The target is a phage tail protein: MENTETAAQVALLDGNITDAQLKRWKYQYKRVVKLSVEDDDGTTLFAYFRKPTIDIRSAVLQASKMDEFKALEVLFKNCYLGGDTDIEDDDDLRLNITTSFSDFIQPKPVKIEVL

The starting design is a 70-residue minibinder: SLKEMAKELQKETLELLEQYKQYFTPEDYEFFKNKINDIHDNGKGDEYTLQRGSIVKFIITVVVALAQMQ

Folding the sequences together gives this model.
Amino acid sequence: MENTETAAQVALLDGNITDAQLKRWKYQYKRVVKLSVEDDDGTTLFAYFRKPTIDIRSAVLQASKMDEFKALEVLFKNCYLGGDTDIEDDDDLRLNITTSFSDFIQPKPVKIEVL
Amino acid sequence: SLKEMAKELQKETLELLEQYKQYFTPEDYEFFKNKINDIHDNGKGDEYTLQRGSIVKFIITVVVALAQMQ
């Protein structure tokens, strides 16, 4: 008997990704963030992001000097790992979830006191 | 309302820029100050205005974080 039953039972997680894919991302990037958004039909869609590196943050800053929305597109392009493809293909969904991602990853200000 | 929220976010964002002014070059400070003051309803609605404000606030925190990592 072939192991076809096991192969046919590959479970899909939120965003239609496999457990193996999620484990690979967590190993590679250490921390993966899952966010959700509802489409016009009320369907919940999911996207997975890595945290931006210093280089990604620098690229975001440079893009912001042209246009703040371009900064979000750079953030998405460099941090988005996968999920529901409707998010990739719908400009409004993509911008909305990326704005929420940017709010989540905002660095908290460090207080500087000279003693 | 969304309009009131956008105005409050604009005020908060300007205050954040002033608080961390030392981390910006004079050119970048003036650029972001002008961008914040330009956040207004230009016919695209209150949701657009609010989203634009959120993005600019995020960018200011990126500048601060980068400066503090050096």

The site combines a helical face of the target, where Leu61, Phe69 and Leu72 lie among the charged Arg57, Lys65 and Glu68, with a stretch running from Thr99 and Ser102 into a loop around Pro107. The binder lays its third helix along this surface, while its second helix meets the edge near target Lys65. All structures and outcomes here are in silico predictions, based on a model's assessment of the interface rather than on measurement.

The first mutant, F58A, removes a helix 3 ring that rests against target Leu75, Ser102, Ile105 and Gln106. It outperforms the start by a wide margin in silico and becomes the working design. The alanine only grazes the target, but the pose shifts: binder Tyr20 reaches target Pro107, binder Phe31 meets target Ser64, and the backbone of binder Tyr23 hydrogen-bonds to target Arg57. The bulky ring probably kept the binder from settling into a better position.

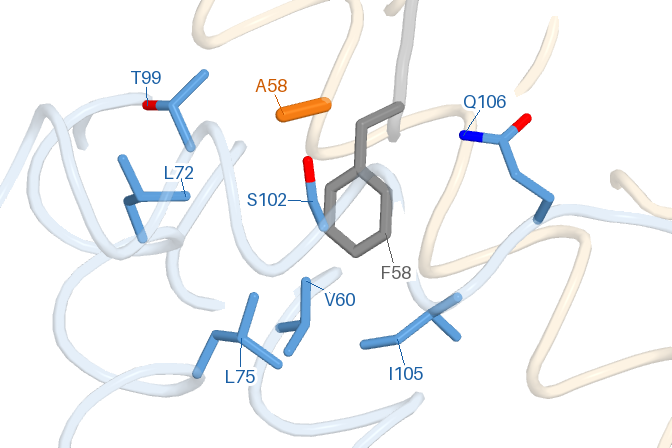
F58A near target Leu75, Ser102 and Ile105, with the old side chain gray, the new one orange and target residues blue. Each close-up shows one of several predicted models, with close polar atoms joined by dashes; some don't hold up in repeat predictions, and the text doesn't count them.

Q51E/Q68L changes two helix 3 glutamines. Gln51 lies against target Phe69, while Gln68 contacts target Pro107 and Lys108 and hydrogen-bonds to the latter's backbone. The pair underperforms in silico. Glu51 keeps its packing but sits near the like charge of target Asp92, and Leu68 retains only the proline contact. Either repulsion or the missing hydrogen bond could be responsible.

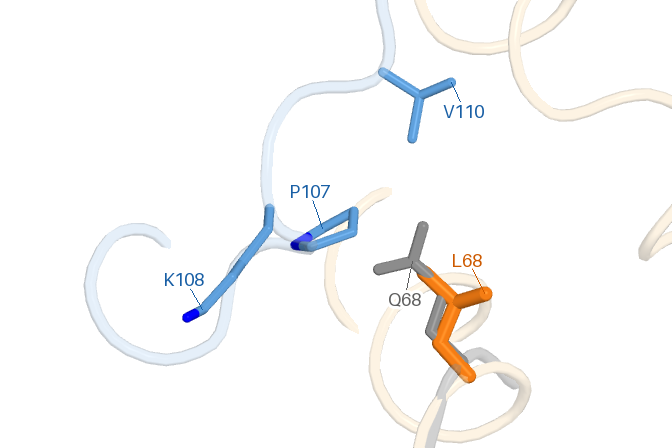
Q68L beside target Pro107, Lys108 and Val110.

A67Q lengthens a helix 3 residue that touches target Arg57. The prediction is essentially unchanged, so alanine stays. The glutamine adds a hydrogen bond to that arginine, perhaps worth little more than the bonds to water it replaces.

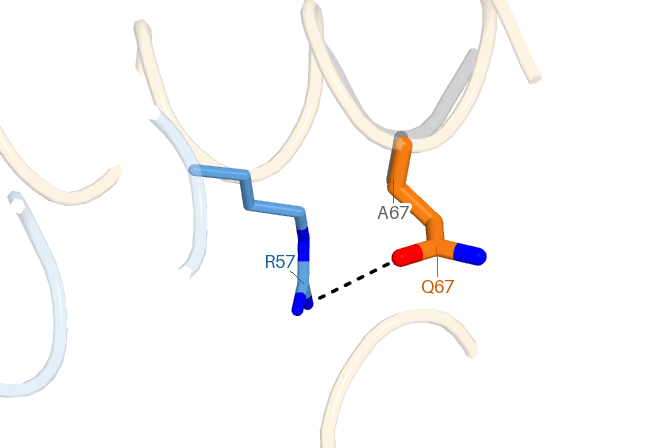
A67Q next to target Arg57.

In V63P/Q68L, the substitution at binder Gln68 returns alongside one at Val63, which contacts target Arg57 and Leu61 from helix 3 and hydrogen-bonds to the arginine through its backbone. This mutant underperforms severely in silico. The model cannot place the binder reliably, leaving no contacts to interpret. Proline, which lacks the amide hydrogen a helix needs, is the likely culprit, though it is not tested alone.

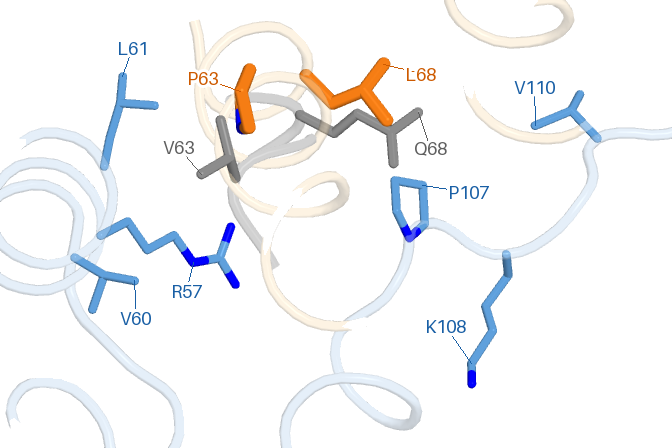
V63P/Q68L with target Arg57, Leu61, Pro107 and Lys108.

Y48E/T61V alters helix 3 where Tyr48 leans on target Phe69 and Thr61 on target Gln106 and Pro107. In silico it ties with the working design and is not kept. Glu48 finds no lasting partner, while Val61 still meets the proline, suggesting that the tyrosine contact is peripheral.

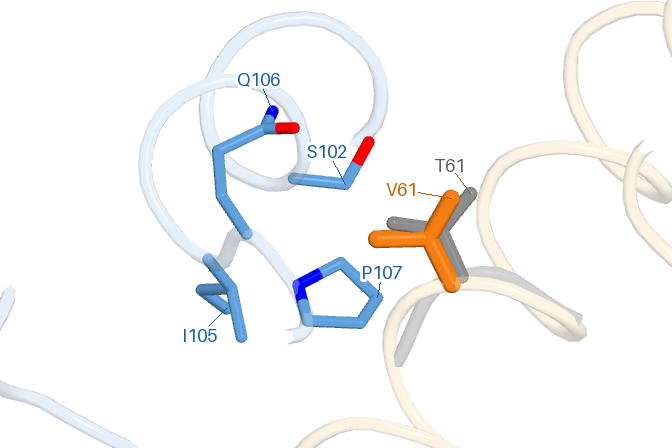
T61V near target Ser102, Gln106 and Pro107.

A58N revisits the binder alanine that lightly brushes target Leu72, Thr99 and Ser102. The computed result is about level, and Ala58 remains. Asparagine hydrogen-bonds to target Ser102 and the backbone of target Thr99. There seems to be room for a modest polar side chain here, but no reward for its bonds.

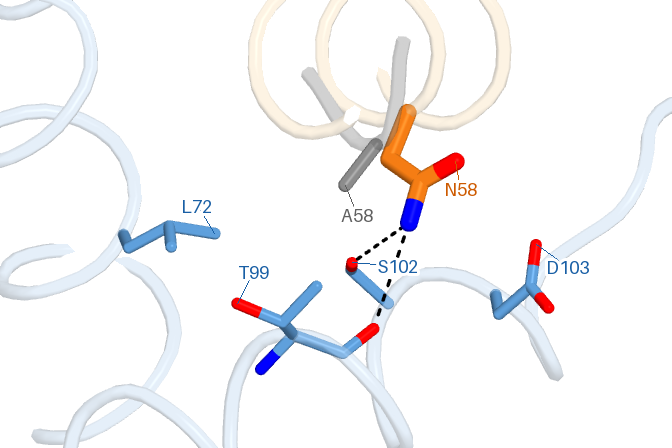
A58N among target Leu72, Thr99, Ser102 and Asp103.

A65W/Q68D replaces two helix 3 residues facing the target loop, Ala65 against Ile105 and Gln68 against Pro107 and Lys108. It underperforms the working design in silico. The tryptophan extends to target Lys51 and Pro52, but the aspartate hardly reaches the loop, and binder Thr61 loses target Pro107. Aspartate cannot span the same distance as glutamine, which may explain the drop, although the large indole could also disturb the fit.

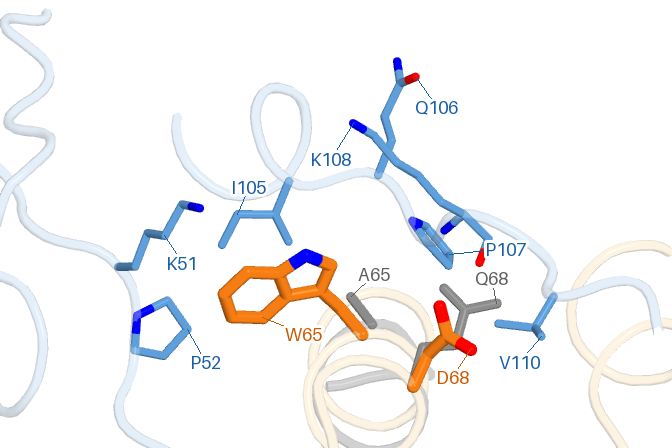
A65W/Q68D with target Lys51, Pro52, Ile105 and Lys108.

Q70M changes the binder's C-terminal residue, which just skims target Ile54. Predicted performance holds steady, and the substitution is left behind. Methionine engages no more closely, as might be expected at a loose chain end.

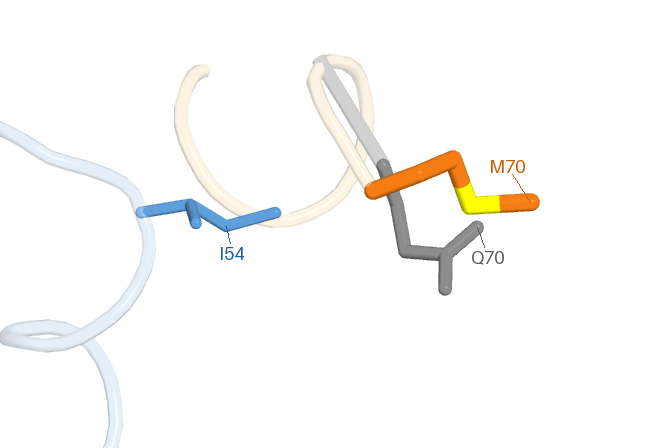
Q70M beside target Ile54.

D28K/Q68Y reverses the charge of helix 2's Asp28, the salt-bridge partner of target Lys65, and puts a ring in place of the loop-binding Gln68. In silico, the mutant underperforms heavily. The salt bridge and the hydrogen bond to target Lys108 both disappear, and binder Phe31 and Phe32 come away from target Ser64. Weakening two separate parts of the interface at once plausibly accounts for the size of the loss.

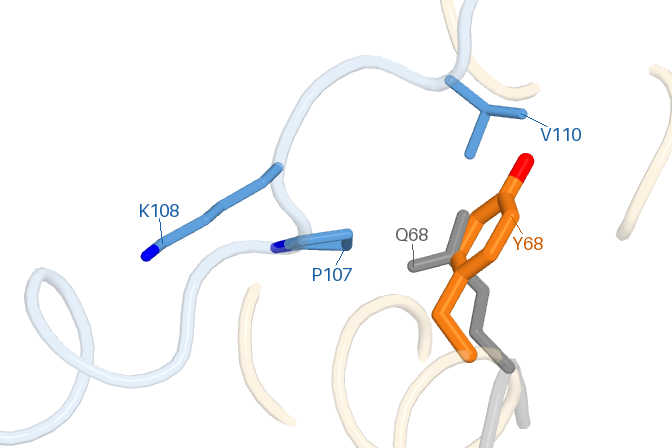
Q68Y near target Pro107, Lys108 and Val110.

F32H puts a smaller, polar ring where helix 2 covers target Leu61 and Ser64. This single substitution underperforms in silico. Histidine scarcely meets the leucine, and the binder also loses the Asp28 salt bridge and the Tyr23 backbone hydrogen bond. The phenylalanine's hydrophobic packing appears to steady this side of the interface.

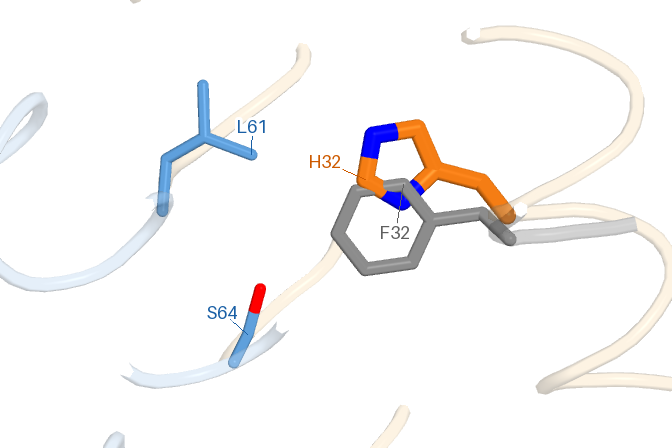
F32H with target Leu61 and Ser64.

Next door, F31S removes a ring lying across target Ser64 and Lys65. The mutant performs on a par with the working design in silico and is not adopted. Serine makes no persistent contact, while binder Ile59 trades target Ser64 and Glu68 for Val60 and Leu72. Of the two adjacent rings, Phe31 looks the more dispensable.

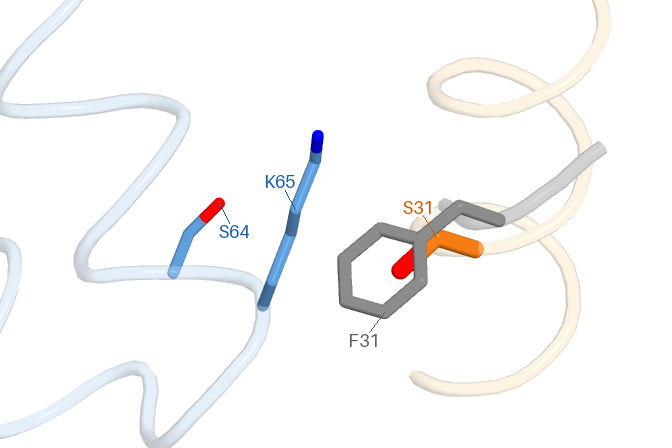
F31S with target Ser64 and Lys65.

Y20N/Q70E changes helix 1's Tyr20, which sits against target Pro107, and the terminal Gln70 near target Ile54. Together they underperform in silico. Glu70 now packs against the isoleucine, but Asn20 has no stable contact. Since position 70 tolerates methionine, losing the tyrosine–proline packing is the likelier cause, though the added charge cannot be excluded.

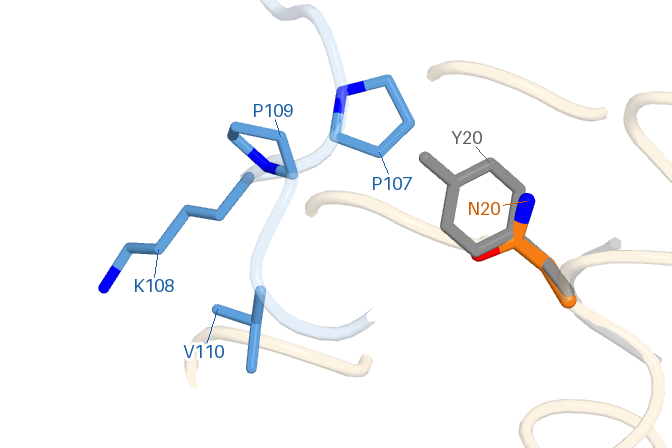
Y20N by the target loop from Pro107 to Val110.

V63L/A67K enlarges two helix 3 residues that both touch target Arg57, with Val63 also meeting target Leu61. The pair outperforms the working design in silico, and both substitutions are carried forward. Leu63 keeps the valine's contacts and adds target Val60, while Lys67 lies along the arginine despite their like charges. Fuller hydrophobic packing by leucine is the more natural explanation, but the two effects are not separated.

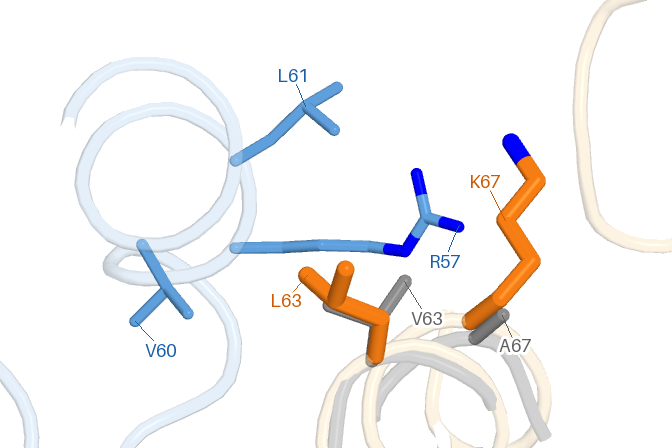
V63L/A67K against target Arg57, Val60 and Leu61.

F31L/L63V trims the binder ring over target Ser64 and Lys65 and restores valine where Leu63 meets target Arg57, Val60 and Leu61. It underperforms by a large margin in silico. Leu31 keeps only the lysine, and Val63 no longer reaches target Val60. Given the earlier tolerance of serine at 31, this points toward Leu63 being important, without proving it.

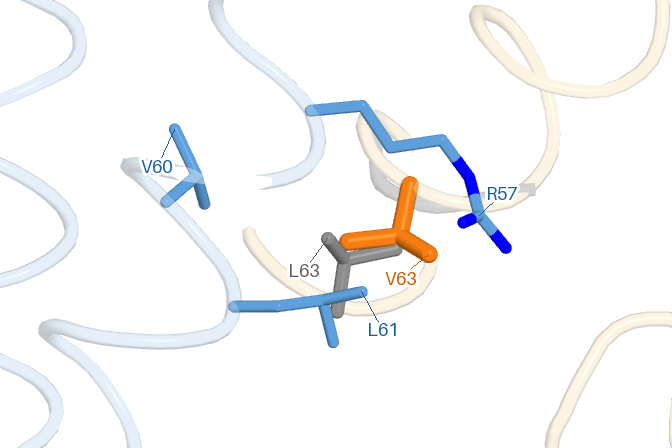
L63V against target Arg57, Val60 and Leu61.

L66W/M69F brings aromatics to the end of helix 3, where Leu66 nestles among target Pro52, Ile56 and Arg57 and Met69 touches target Ile54. The mutant sharply underperforms in silico. Trp66 holds only the arginine, Phe69 moves to the proline, and binder Lys67 loses its packing against target Arg57. This corner may be too tight for the two rings together.

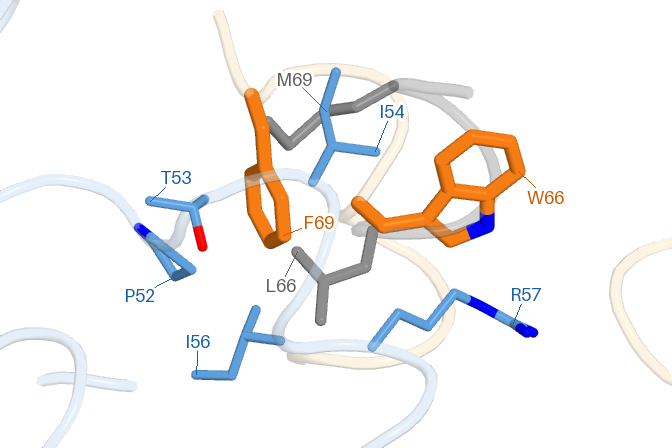
L66W/M69F near target Pro52, Ile54, Ile56 and Arg57.

I55V shortens a helix 3 side chain set against target Glu68, Phe69 and Leu72. It makes no appreciable difference in silico, so the working design stands. Valine keeps those partners and adds target Leu95, implying that isoleucine's extra carbon is unnecessary.

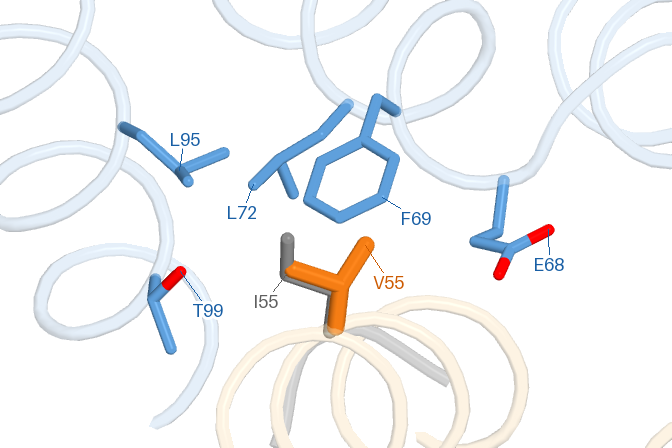
I55V among target Glu68, Phe69, Leu72 and Leu95.

K35L/I55A cuts the same isoleucine back further and replaces helix 2's Lys35, which forms a salt bridge with target Glu68. This mutant outperforms in silico and becomes the working design. Leu35 has no consistent target contact, yet Ala55 keeps the isoleucine's partners. Binder Arg52 now packs against target Glu68, and binder Ala58 against target Thr99. A smaller residue may let helix 3 sit closer, though either substitution could supply the gain.

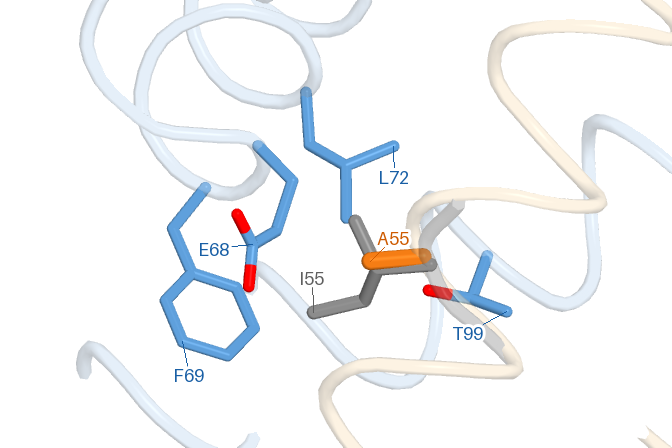
I55A among target Glu68, Phe69, Leu72 and Thr99.

The best design overall carries K35L/I55A/F58A/V63L/A67K and far outperforms the start in silico, with a confidently predicted interface: SLKEMAKELQKETLELLEQYKQYFTPEDYEFFKNLINDIHDNGKGDEYTLQRGSAVKAIITVLVALKQMQ

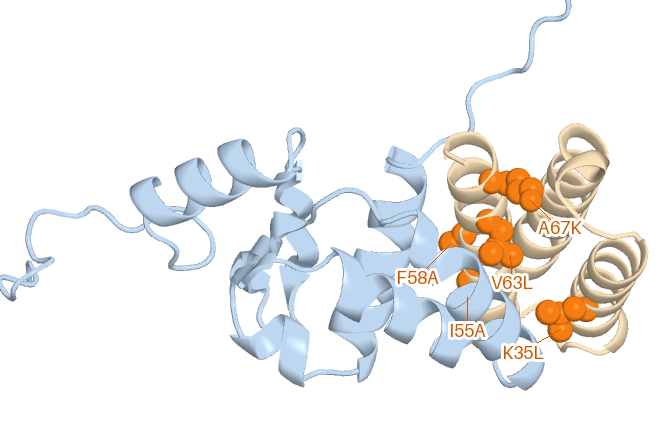
The whole complex, with the target pale blue, the binder pale orange and side chains that differ from the start as orange spheres.

Against this target, the predictions favor a closely seated third helix with side chains sized to the surface. Binder position 58 is best small, with alanine or asparagine preferred over phenylalanine. Position 55 accepts valine, or alanine in company with Leu35, and position 63 appears to suit a leucine that reaches target Val60. On one flank, the favored designs keep binder Phe32 on target Leu61 and binder Asp28 paired with target Lys65. On the other, binder Tyr20 and Gln68 hold the target loop at Pro107 and Lys108. Every mutant that replaces Gln68 underperforms in silico, although each carries a second substitution.

Binder positions 31, 48, 61, 67 and 70 each tolerate at least one replacement, and extra hydrogen bonds at 58 or 67 bring no computed benefit. The predictions argue against histidine at 32 and, on the evidence of paired substitutions, against proline within helix 3, large aromatics at 66 and 69, an acid near target Asp92 or a base facing target Lys65.